The starting design is an 82-residue minibinder that lays two helices against its target, a nitrogenase-associated protein from Pseudomonadota.

Target sequence: MTRLWFYEKPGCVGNREQLALLQRLGYQPEVRNLLSQPWTVETLRPFFGSKPVSEWFNSTAPAVRNGAIEIARLEPDQALRLMLAEPLLIRRPLLQYGSFRQSGFESGPVLIALGIPTDLLTDLNSCPVEADRAACAVIDL

Starting design: NREERRRRMAELEEILLEMEGIAEKLFLRLEELRELGARGRAEAEQVLKAADELEKAQNEAFAELHAAQREDAAEEARERQQ

Co-folded model of the target and the binder:
């Protein structure tokens, strides 16, 4: 049986919802911690496929949000080296199914190979909140 | 210094574990609210906002933890060469 690998950030609610969708569809993904994998350039690069470098990054990472990393100026090898040093920068989840790999839970080689229709992805992403995420209760940590 | 760094790393690991528990509660609540459809929309918006804030806090904690881990590893490597 071809294994489905799901590389997540532990505690990410979005990744948890994506994993739950896959499980409801009958898959049993092998779940791994993206942040602790011993990535190399060779093992990480295939997950990005033909995407431009700007689409490889986790937009919620502090260095991306505050502009410390100028993504538009990065060559692919530079981007990969940054991600090896700080895996939090990697756009998640990373998915692998046989020889297919992709970054992000969206239409791509893995989800297409699994036969997951685009409208299911829209349902997962169509939260009742669209434009206004008004003041939410602060979680007391 | 090394002792302060390692103490902070332990704190961050504990905080991140607590945040994982909170994330699971938020996820379970989102699933319930989605089953309610329109009746759950306003509360689901609040839960998503809380999830966004938790994500920010988690990313800050992960970034600090990973920087400390890299510094600790670099210090050990230097000591082995001496």
């Amino acid at each position: 049986m071809t294994r489905l690998w799901f590389y997540e950030k532990p505690g990410c609610v979005g990744n948890r919802e994506q994993l739950a969708l896959l499980q409801r569809l009958g898959y049993q993904p092998e779940v791994r911690n993206l942040l602790s994998q011993p990535w190399t350039v060779e093992t990480l690069r295939p997950f990005f496929g033909s995407k431009p470098v700007s689409e490889w990054f986790n937009s919620t990472a502090p260095a991306v949000r505050n502009g410390a990393i100028e993504i538009a100026r990065l060559e692919p090898d530079q981007a990969l080296r940054l991600m090896l040093a700080e895996p939090l920068l990697i756009r998640r989840p990373l998915l692998q199914y046989g020889s297919f790999r992709q970054s992000g839970f969206e239409s791509g080689p893995v989800l297409i190979a699994l036969g997951i229709p685009t409208d299911l992805l829209t349902d997962l992403n169509s939260c009742p909140v669209e434009a206004d995420r008004a003041a939410c209760a602060v979680i007391d940590l | 210094n090394r002792e302060e760094r390692r103490r902070r790393m332990a704190e961050l690991e504990e905080i991140l574990l607590e945040m994982e528990g909170i994330a699971e509660k938020l996820f379970l609540r989102l699933e319930e609210l989605r089953e309610l459809g329109a009746r759950g929309r306003a509360e689901a918006e609040q839960v998503l906002k809380a999830a966004d804030e938790l994500e920010k806090a988690q990313n800050e904690a992960f970034a600090e933890l990973h920087a400390a881990q890299r510094e600790d590893a670099a210090e050990e490597a230097r000591e082995r060469q001496q």

On the binder's first helix, Phe27 rests against the target's Arg16, Glu17 and Ala20, and Glu31 pairs with target Arg24. On the second, Glu55, Asn59 and Phe62 gather around target Lys9, while His66 and Arg70 reach target Glu86. All structures and outcomes here come from computation, with nothing measured. Each design is made from the best one so far, called the template.

What happens with arginine in place of Leu48, on the binder's second helix?

Prediction: Computed binding goes up sharply. Leucine only grazes target Arg133, whereas arginine forms a salt bridge with target Glu17, and the binder shifts its position. A positive charge probably suits this acidic neighbour. The design with Arg48 becomes the template.

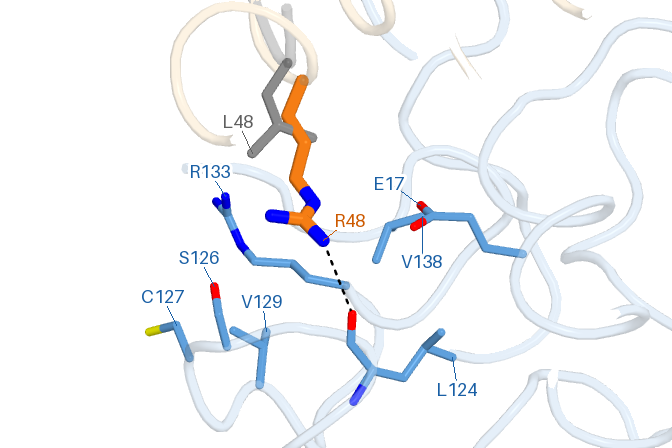
Arginine (orange) in place of Leu48 (gray), with target residues in blue, including Glu17 and Arg133. Dashes in these pictures mark polar contacts in a single prediction; some don't hold up in repeat predictions, and the text doesn't count them.

How does the design fare with tyrosine in place of Asn59, on the second helix?

Prediction: The modelled interface deteriorates greatly. Asparagine hydrogen-bonds to target Lys9 and Thr60, including the latter's backbone. Tyrosine lies against target Ala61, Pro62 and Leu88 but makes none of those bonds, perhaps because its ring is too bulky. Binder Gln58 gains a bond to target Lys9, while binder Glu60 and His66 lose interactions.

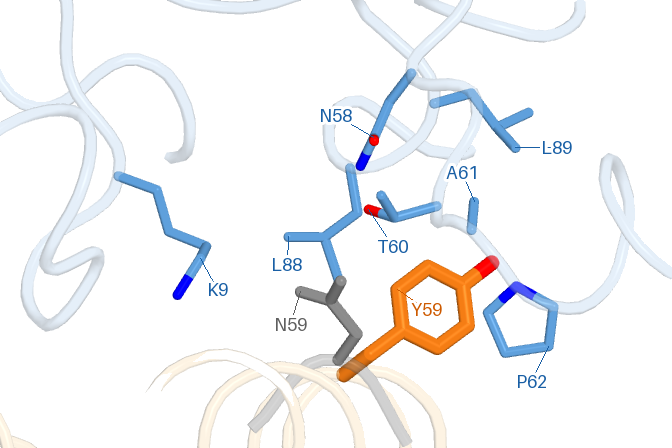
Tyrosine in place of Asn59, near target Lys9, Thr60, Pro62 and Leu88.

What about glutamine in place of Asn59?

Prediction: Predicted binding is greatly reduced, and the binder cannot be placed reliably. Glutamine keeps the amide but adds a carbon, which suggests that the bonds to target Lys9 and Thr60 depend on asparagine's shorter reach.

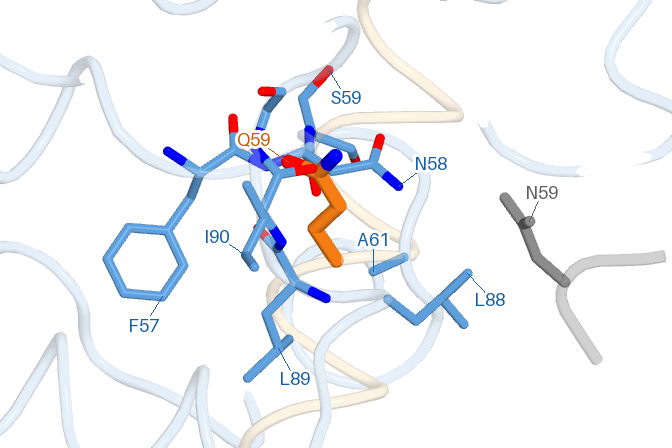
Glutamine in place of Asn59, overlaid on the template's pose near target Asn58, Ala61 and Leu88.

What does aspartate in place of Glu31 do on the first helix?

Prediction: Computed binding goes down steeply, leaving no dependable model of the complex. Aspartate has the same charge as glutamate but may be too short to keep the salt bridge with target Arg24.

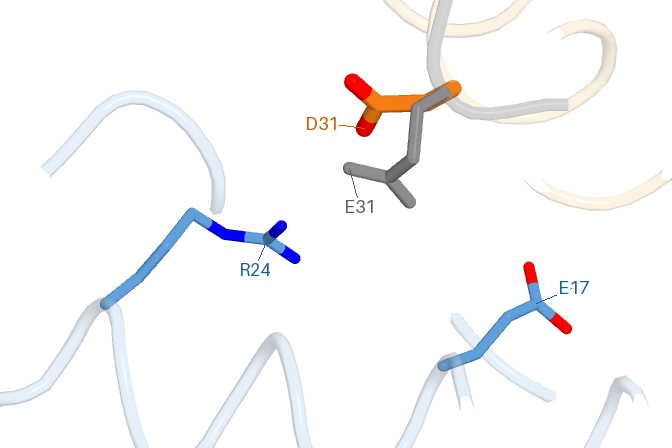
Aspartate in place of Glu31, with target Glu17 and Arg24.

How does leucine in place of Phe27, on the first helix, affect the design?

Prediction: The modelled interface deteriorates severely, and the binder's position becomes uncertain. Phenylalanine spreads a flat ring across target Arg16, Glu17 and Ala20. Leucine is also hydrophobic, but its smaller, branched shape probably covers that surface less well.

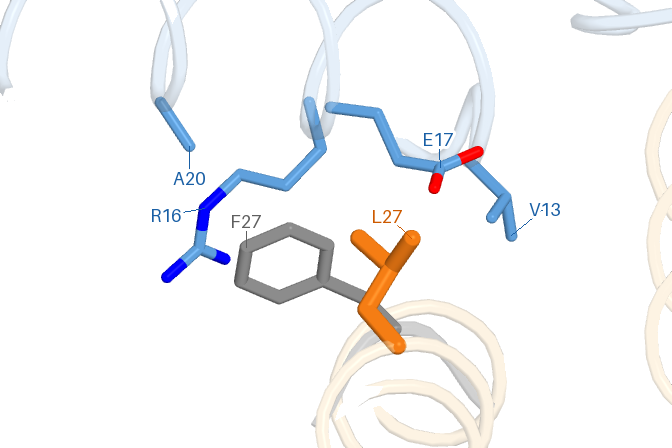
Leucine in place of Phe27, overlaid on the template's pose beside target Arg16, Glu17 and Ala20.

And methionine in place of Phe27?

Prediction: Predicted binding is much reduced, with no trustworthy arrangement to inspect. Methionine is flexible and unbranched, yet it apparently cannot stand in for the ring against the target's helix.

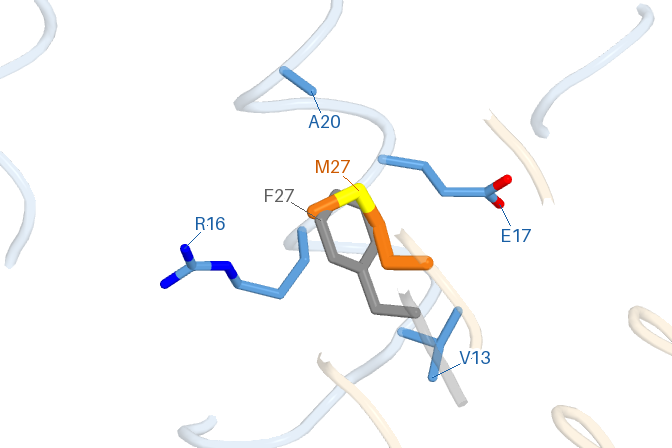
Methionine in place of Phe27, with target Val13, Arg16, Glu17 and Ala20.

What follows from methionine in place of Phe27 together with glutamine in place of Glu31?

Prediction: Computed binding goes far down, and no clear binding position emerges. The pair removes both the ring and the charge facing target Arg24. Methionine alone already causes a large drop, so glutamine's own effect is unknown.

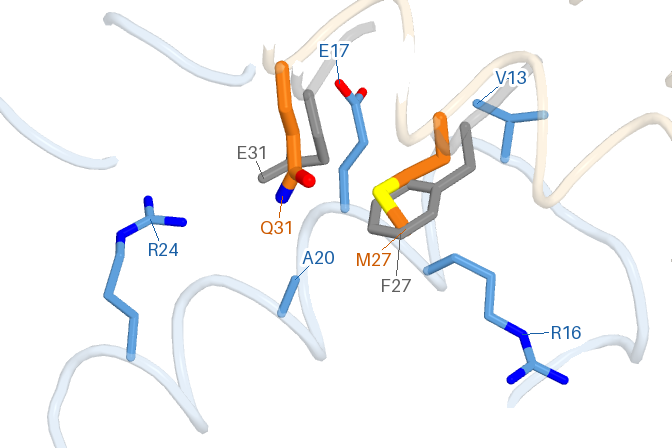
Methionine in place of Phe27 and glutamine in place of Glu31, near target Arg16, Glu17, Ala20 and Arg24.

What if the first helix has arginine in place of Ala23 and lysine in place of Phe27?

Prediction: The modelled interface deteriorates greatly, with no reliable placement. In the template, the small Ala23 sits against target Gly11. Arginine may crowd that loop, and lysine trades the ring for a positive charge near target Arg16. Either or both could be responsible.

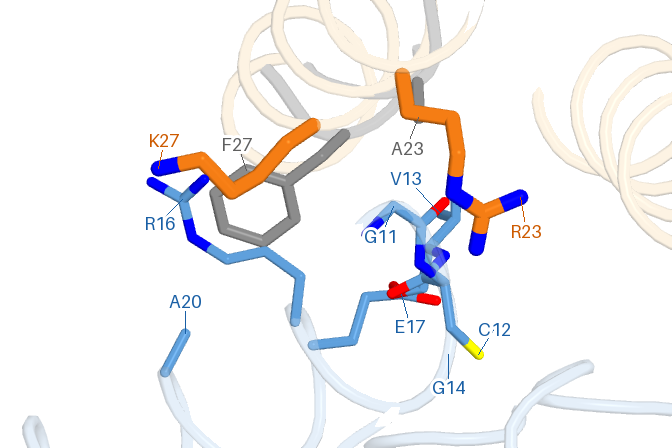
Arginine in place of Ala23 and lysine in place of Phe27, overlaid on the template's pose near target Gly11, Arg16 and Glu17.

What is the effect of lysine in place of Arg48?

Prediction: Predicted binding is improved. Arginine's salt bridge with target Glu17 gives way to light contact with target Glu17, Asp123 and Asn125. Elsewhere, binder Leu30 settles against target Glu17, and binder Lys56 against target Arg65 despite their like charges. The contacts do not fully explain the gain, though a positive charge near acidic residues may be enough without a fixed bridge. Lys48 is carried into the template.

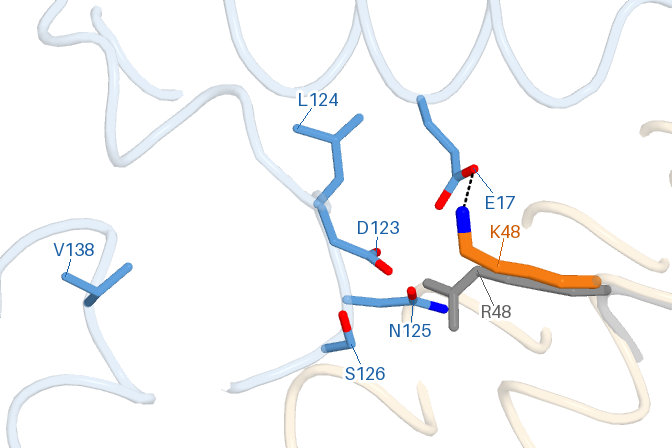
Lysine in place of Arg48, with target Glu17, Asp123 and Asn125.

How do methionine in place of Glu60 and valine in place of His66 fare on the second helix?

Prediction: Computed binding goes down heavily, and the complex cannot be modelled with confidence. Glu60 normally touches target Pro62 and pairs with target Arg65, while His66 meets target Leu35 and hydrogen-bonds to target Glu86. Nonpolar replacements cannot supply those polar links, though the cost of each is unresolved.

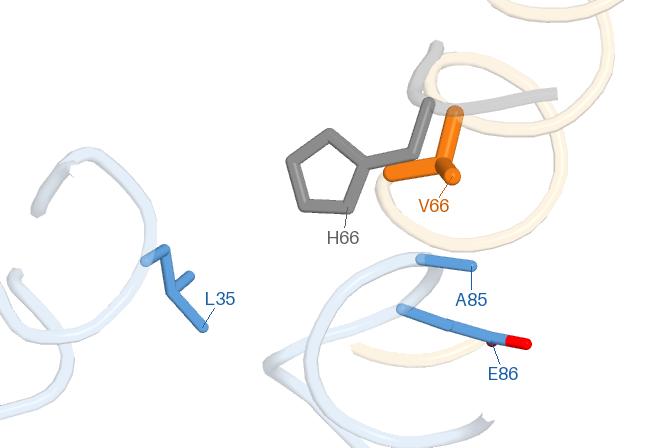
Valine in place of His66, with target Leu35, Ala85 and Glu86.

What comes of tyrosine in place of Lys48 with aspartate in place of Gln58?

Prediction: Predicted binding is greatly reduced. Tyrosine hydrogen-bonds to target Glu17, and aspartate exchanges glutamine's bond to the backbone of target Gly11 for a salt bridge with target Lys9. However, the binder shifts, and its Glu55, Asn59 and Phe62 all lose interactions with that lysine. The new contacts may come at the expense of a better network.

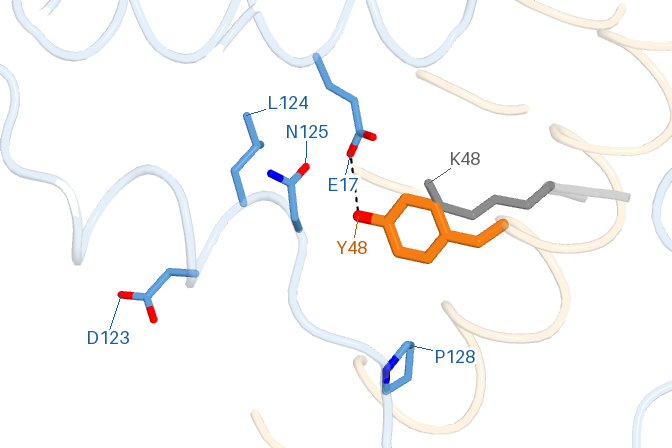
Tyrosine in place of Lys48, with target Glu17, Asp123 and Asn125.

What does leucine in place of Glu55 do on the second helix?

Prediction: The modelled interface deteriorates sharply, leaving the binder's placement in doubt. Glutamate forms salt bridges with target Lys9 and Arg92. Leucine would probably leave those charged groups without a polar partner here.

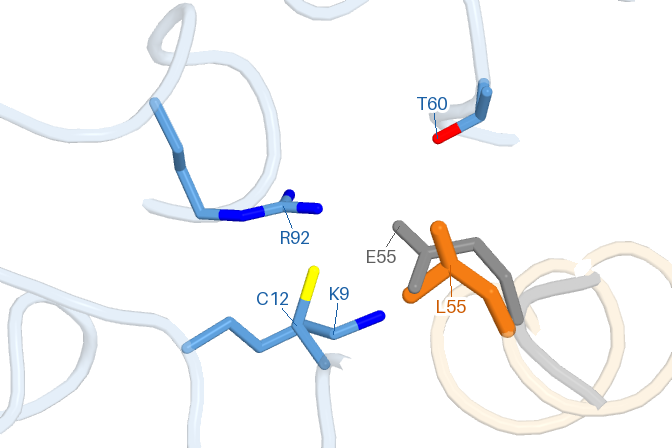
Leucine in place of Glu55, overlaid on the template's pose near target Lys9, Thr60 and Arg92.

What about lysine in place of Arg34, on the first helix, with serine in place of Lys48?

Prediction: Computed binding goes down by a wide margin, with no dependable pose. Arg34 lies against target Arg24 despite their shared charge, an arrangement that may suit arginine's flat end better than lysine's. Serine removes the positive charge near target Glu17. Neither effect is isolated.

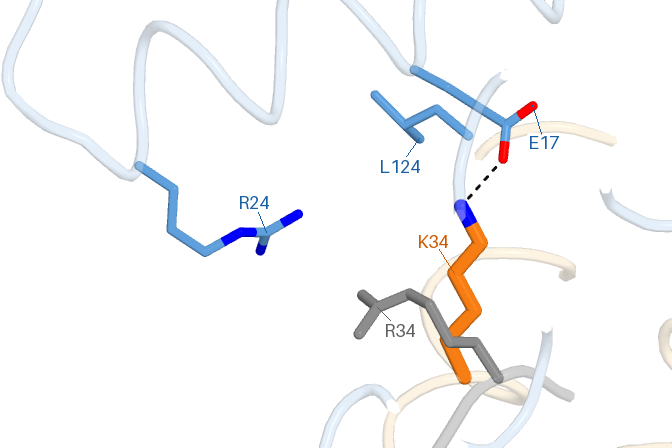
Lysine in place of Arg34, with target Glu17, Arg24 and Leu124.

How does the design respond to tyrosine in place of Leu30, on the first helix?

Prediction: Predicted binding is reduced. Both side chains rest on target Glu17, but with tyrosine, binder Arg34 loses its packing against target Arg24, as does binder Ala63 against target Pro62. The larger ring may disturb the fit elsewhere.

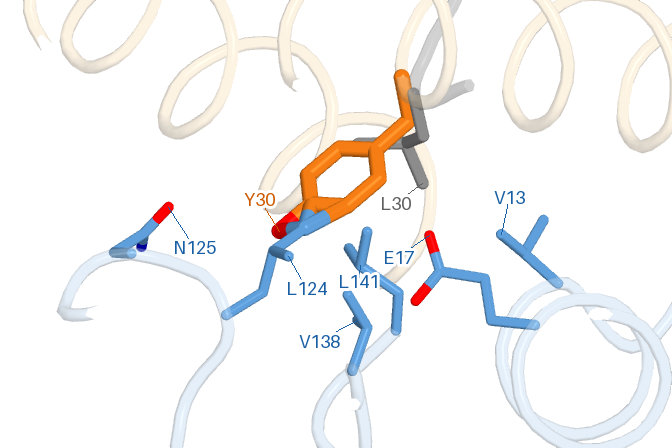
Tyrosine in place of Leu30, with target Val13, Glu17 and Leu124.

What happens with arginine in place of Glu45 and asparagine in place of Glu55, both on the second helix?

Prediction: The modelled interface improves. Glu55's salt bridges give way to hydrogen bonds from asparagine to target Lys9, Thr60 and Arg92, and binder Gln58 gains a bond to that same lysine. Binder position 45 has no lasting target contact before or after. The contacts point toward position 55, but an effect of the charge reversal at 45 cannot be excluded. Both replacements enter the template.

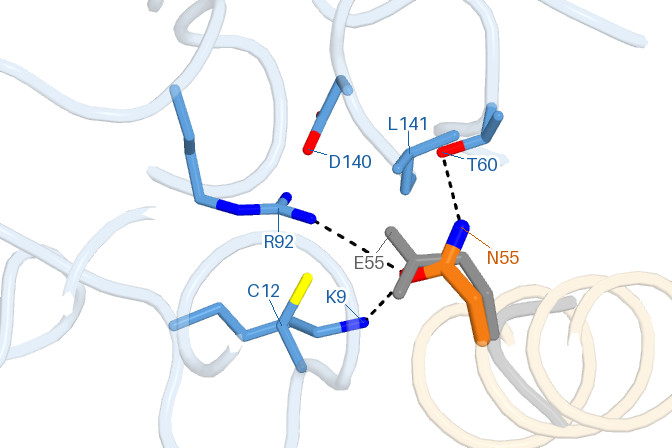
Asparagine in place of Glu55, with target Lys9, Thr60 and Arg92.

What if the second helix has arginine in place of Phe62 and glutamine in place of Arg70?

Prediction: Computed binding goes down steeply, and the binder has no well-defined position. Phe62 nestles among target Lys9, Leu35 and Leu88, probably a poor setting for a positive charge. Arg70 bonds to the backbone of target Ala85 and forms a salt bridge with target Glu86, which neutral glutamine cannot reproduce. Both changes may contribute.

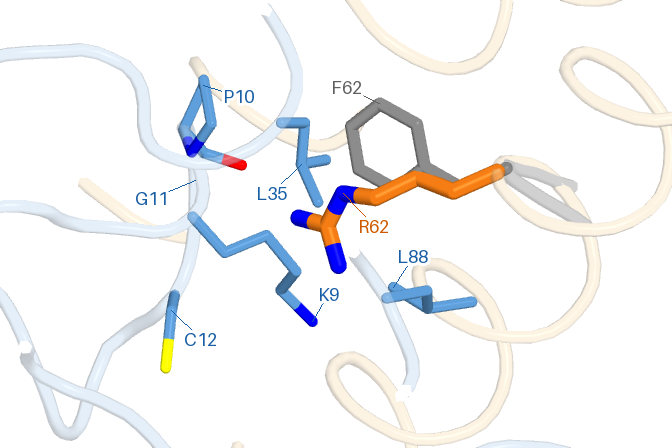
Arginine in place of Phe62, overlaid on the template's pose near target Lys9, Leu35 and Leu88.

How do alanine in place of Leu30 and lysine in place of Glu60 affect the design?

Prediction: Predicted binding is much reduced. Alanine hardly reaches target Glu17, while lysine only brushes target Pro62 and loses the salt bridge with target Arg65. The binder shifts, bringing its Arg41 onto target Pro128 and taking its Arg34 off target Arg24. Lost packing and charge repulsion are both plausible causes.

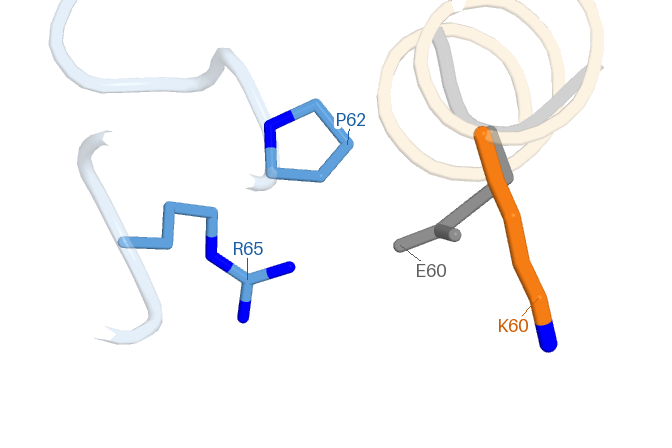
Lysine in place of Glu60, with target Pro62 and Arg65.

What is the effect of tyrosine in place of Phe27?

Prediction: The modelled interface deteriorates. Tyrosine covers target Arg16, Glu17 and Ala20 just as phenylalanine does, so the contacts do not explain the decline. It is milder than with leucine or methionine, consistent with a preference for a ring.

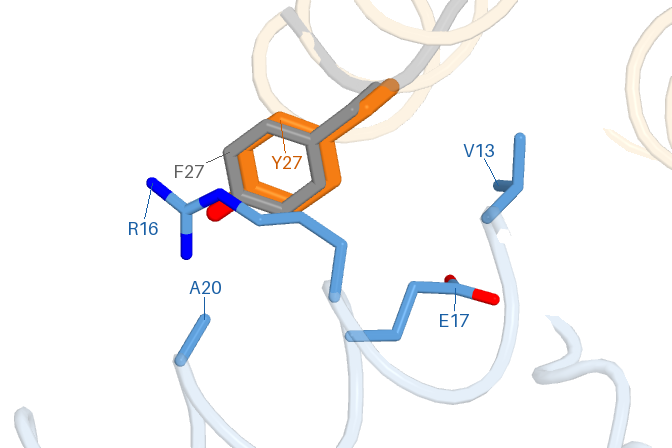
Tyrosine in place of Phe27, with target Val13, Arg16, Glu17 and Ala20.

The best design overall has arginine in place of Glu45, lysine in place of Leu48 and asparagine in place of Glu55. Its interface is modelled with confidence, and predicted binding is greatly improved over the start.

Final design: NREERRRRMAELEEILLEMEGIAEKLFLRLEELRELGARGRAEARQVKKAADELNKAQNEAFAELHAAQREDAAEEARERQQ

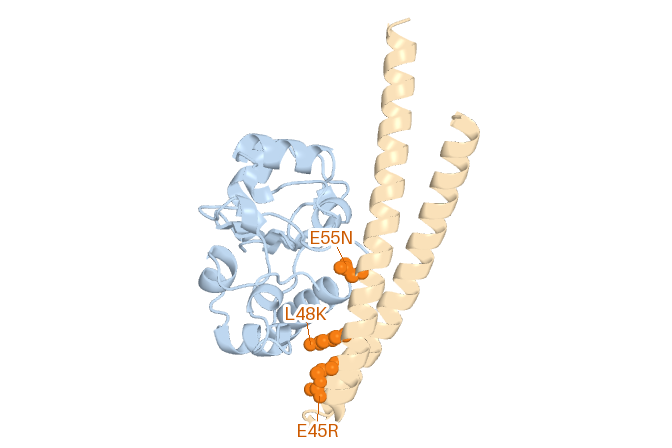
The final complex, with the target pale blue, the binder pale orange and side chains that differ from the start as orange spheres.

What does this target want from a binder?

On the first helix, the predictions favor phenylalanine at 27 across target Arg16, Glu17 and Ala20, leucine at 30 beside target Glu17, and glutamate at 31 reaching target Arg24. On the second, they favor a positive side chain at 48, lysine above arginine, and a polar network around target Lys9 and Thr60. That network comes from binder Asn55 (tested only alongside Arg45), Gln58 and Asn59. Paired replacements also support, less directly, keeping binder Phe62 against the target's leucines, and binder Glu60 and Arg70 opposite target Arg65 and Glu86, respectively.

The predictions disfavor losing the ring at binder position 27, enlarging 30 or 59, shortening 31 and making 55 nonpolar. At 31 and 59, even a one-carbon change in length carries a large predicted cost.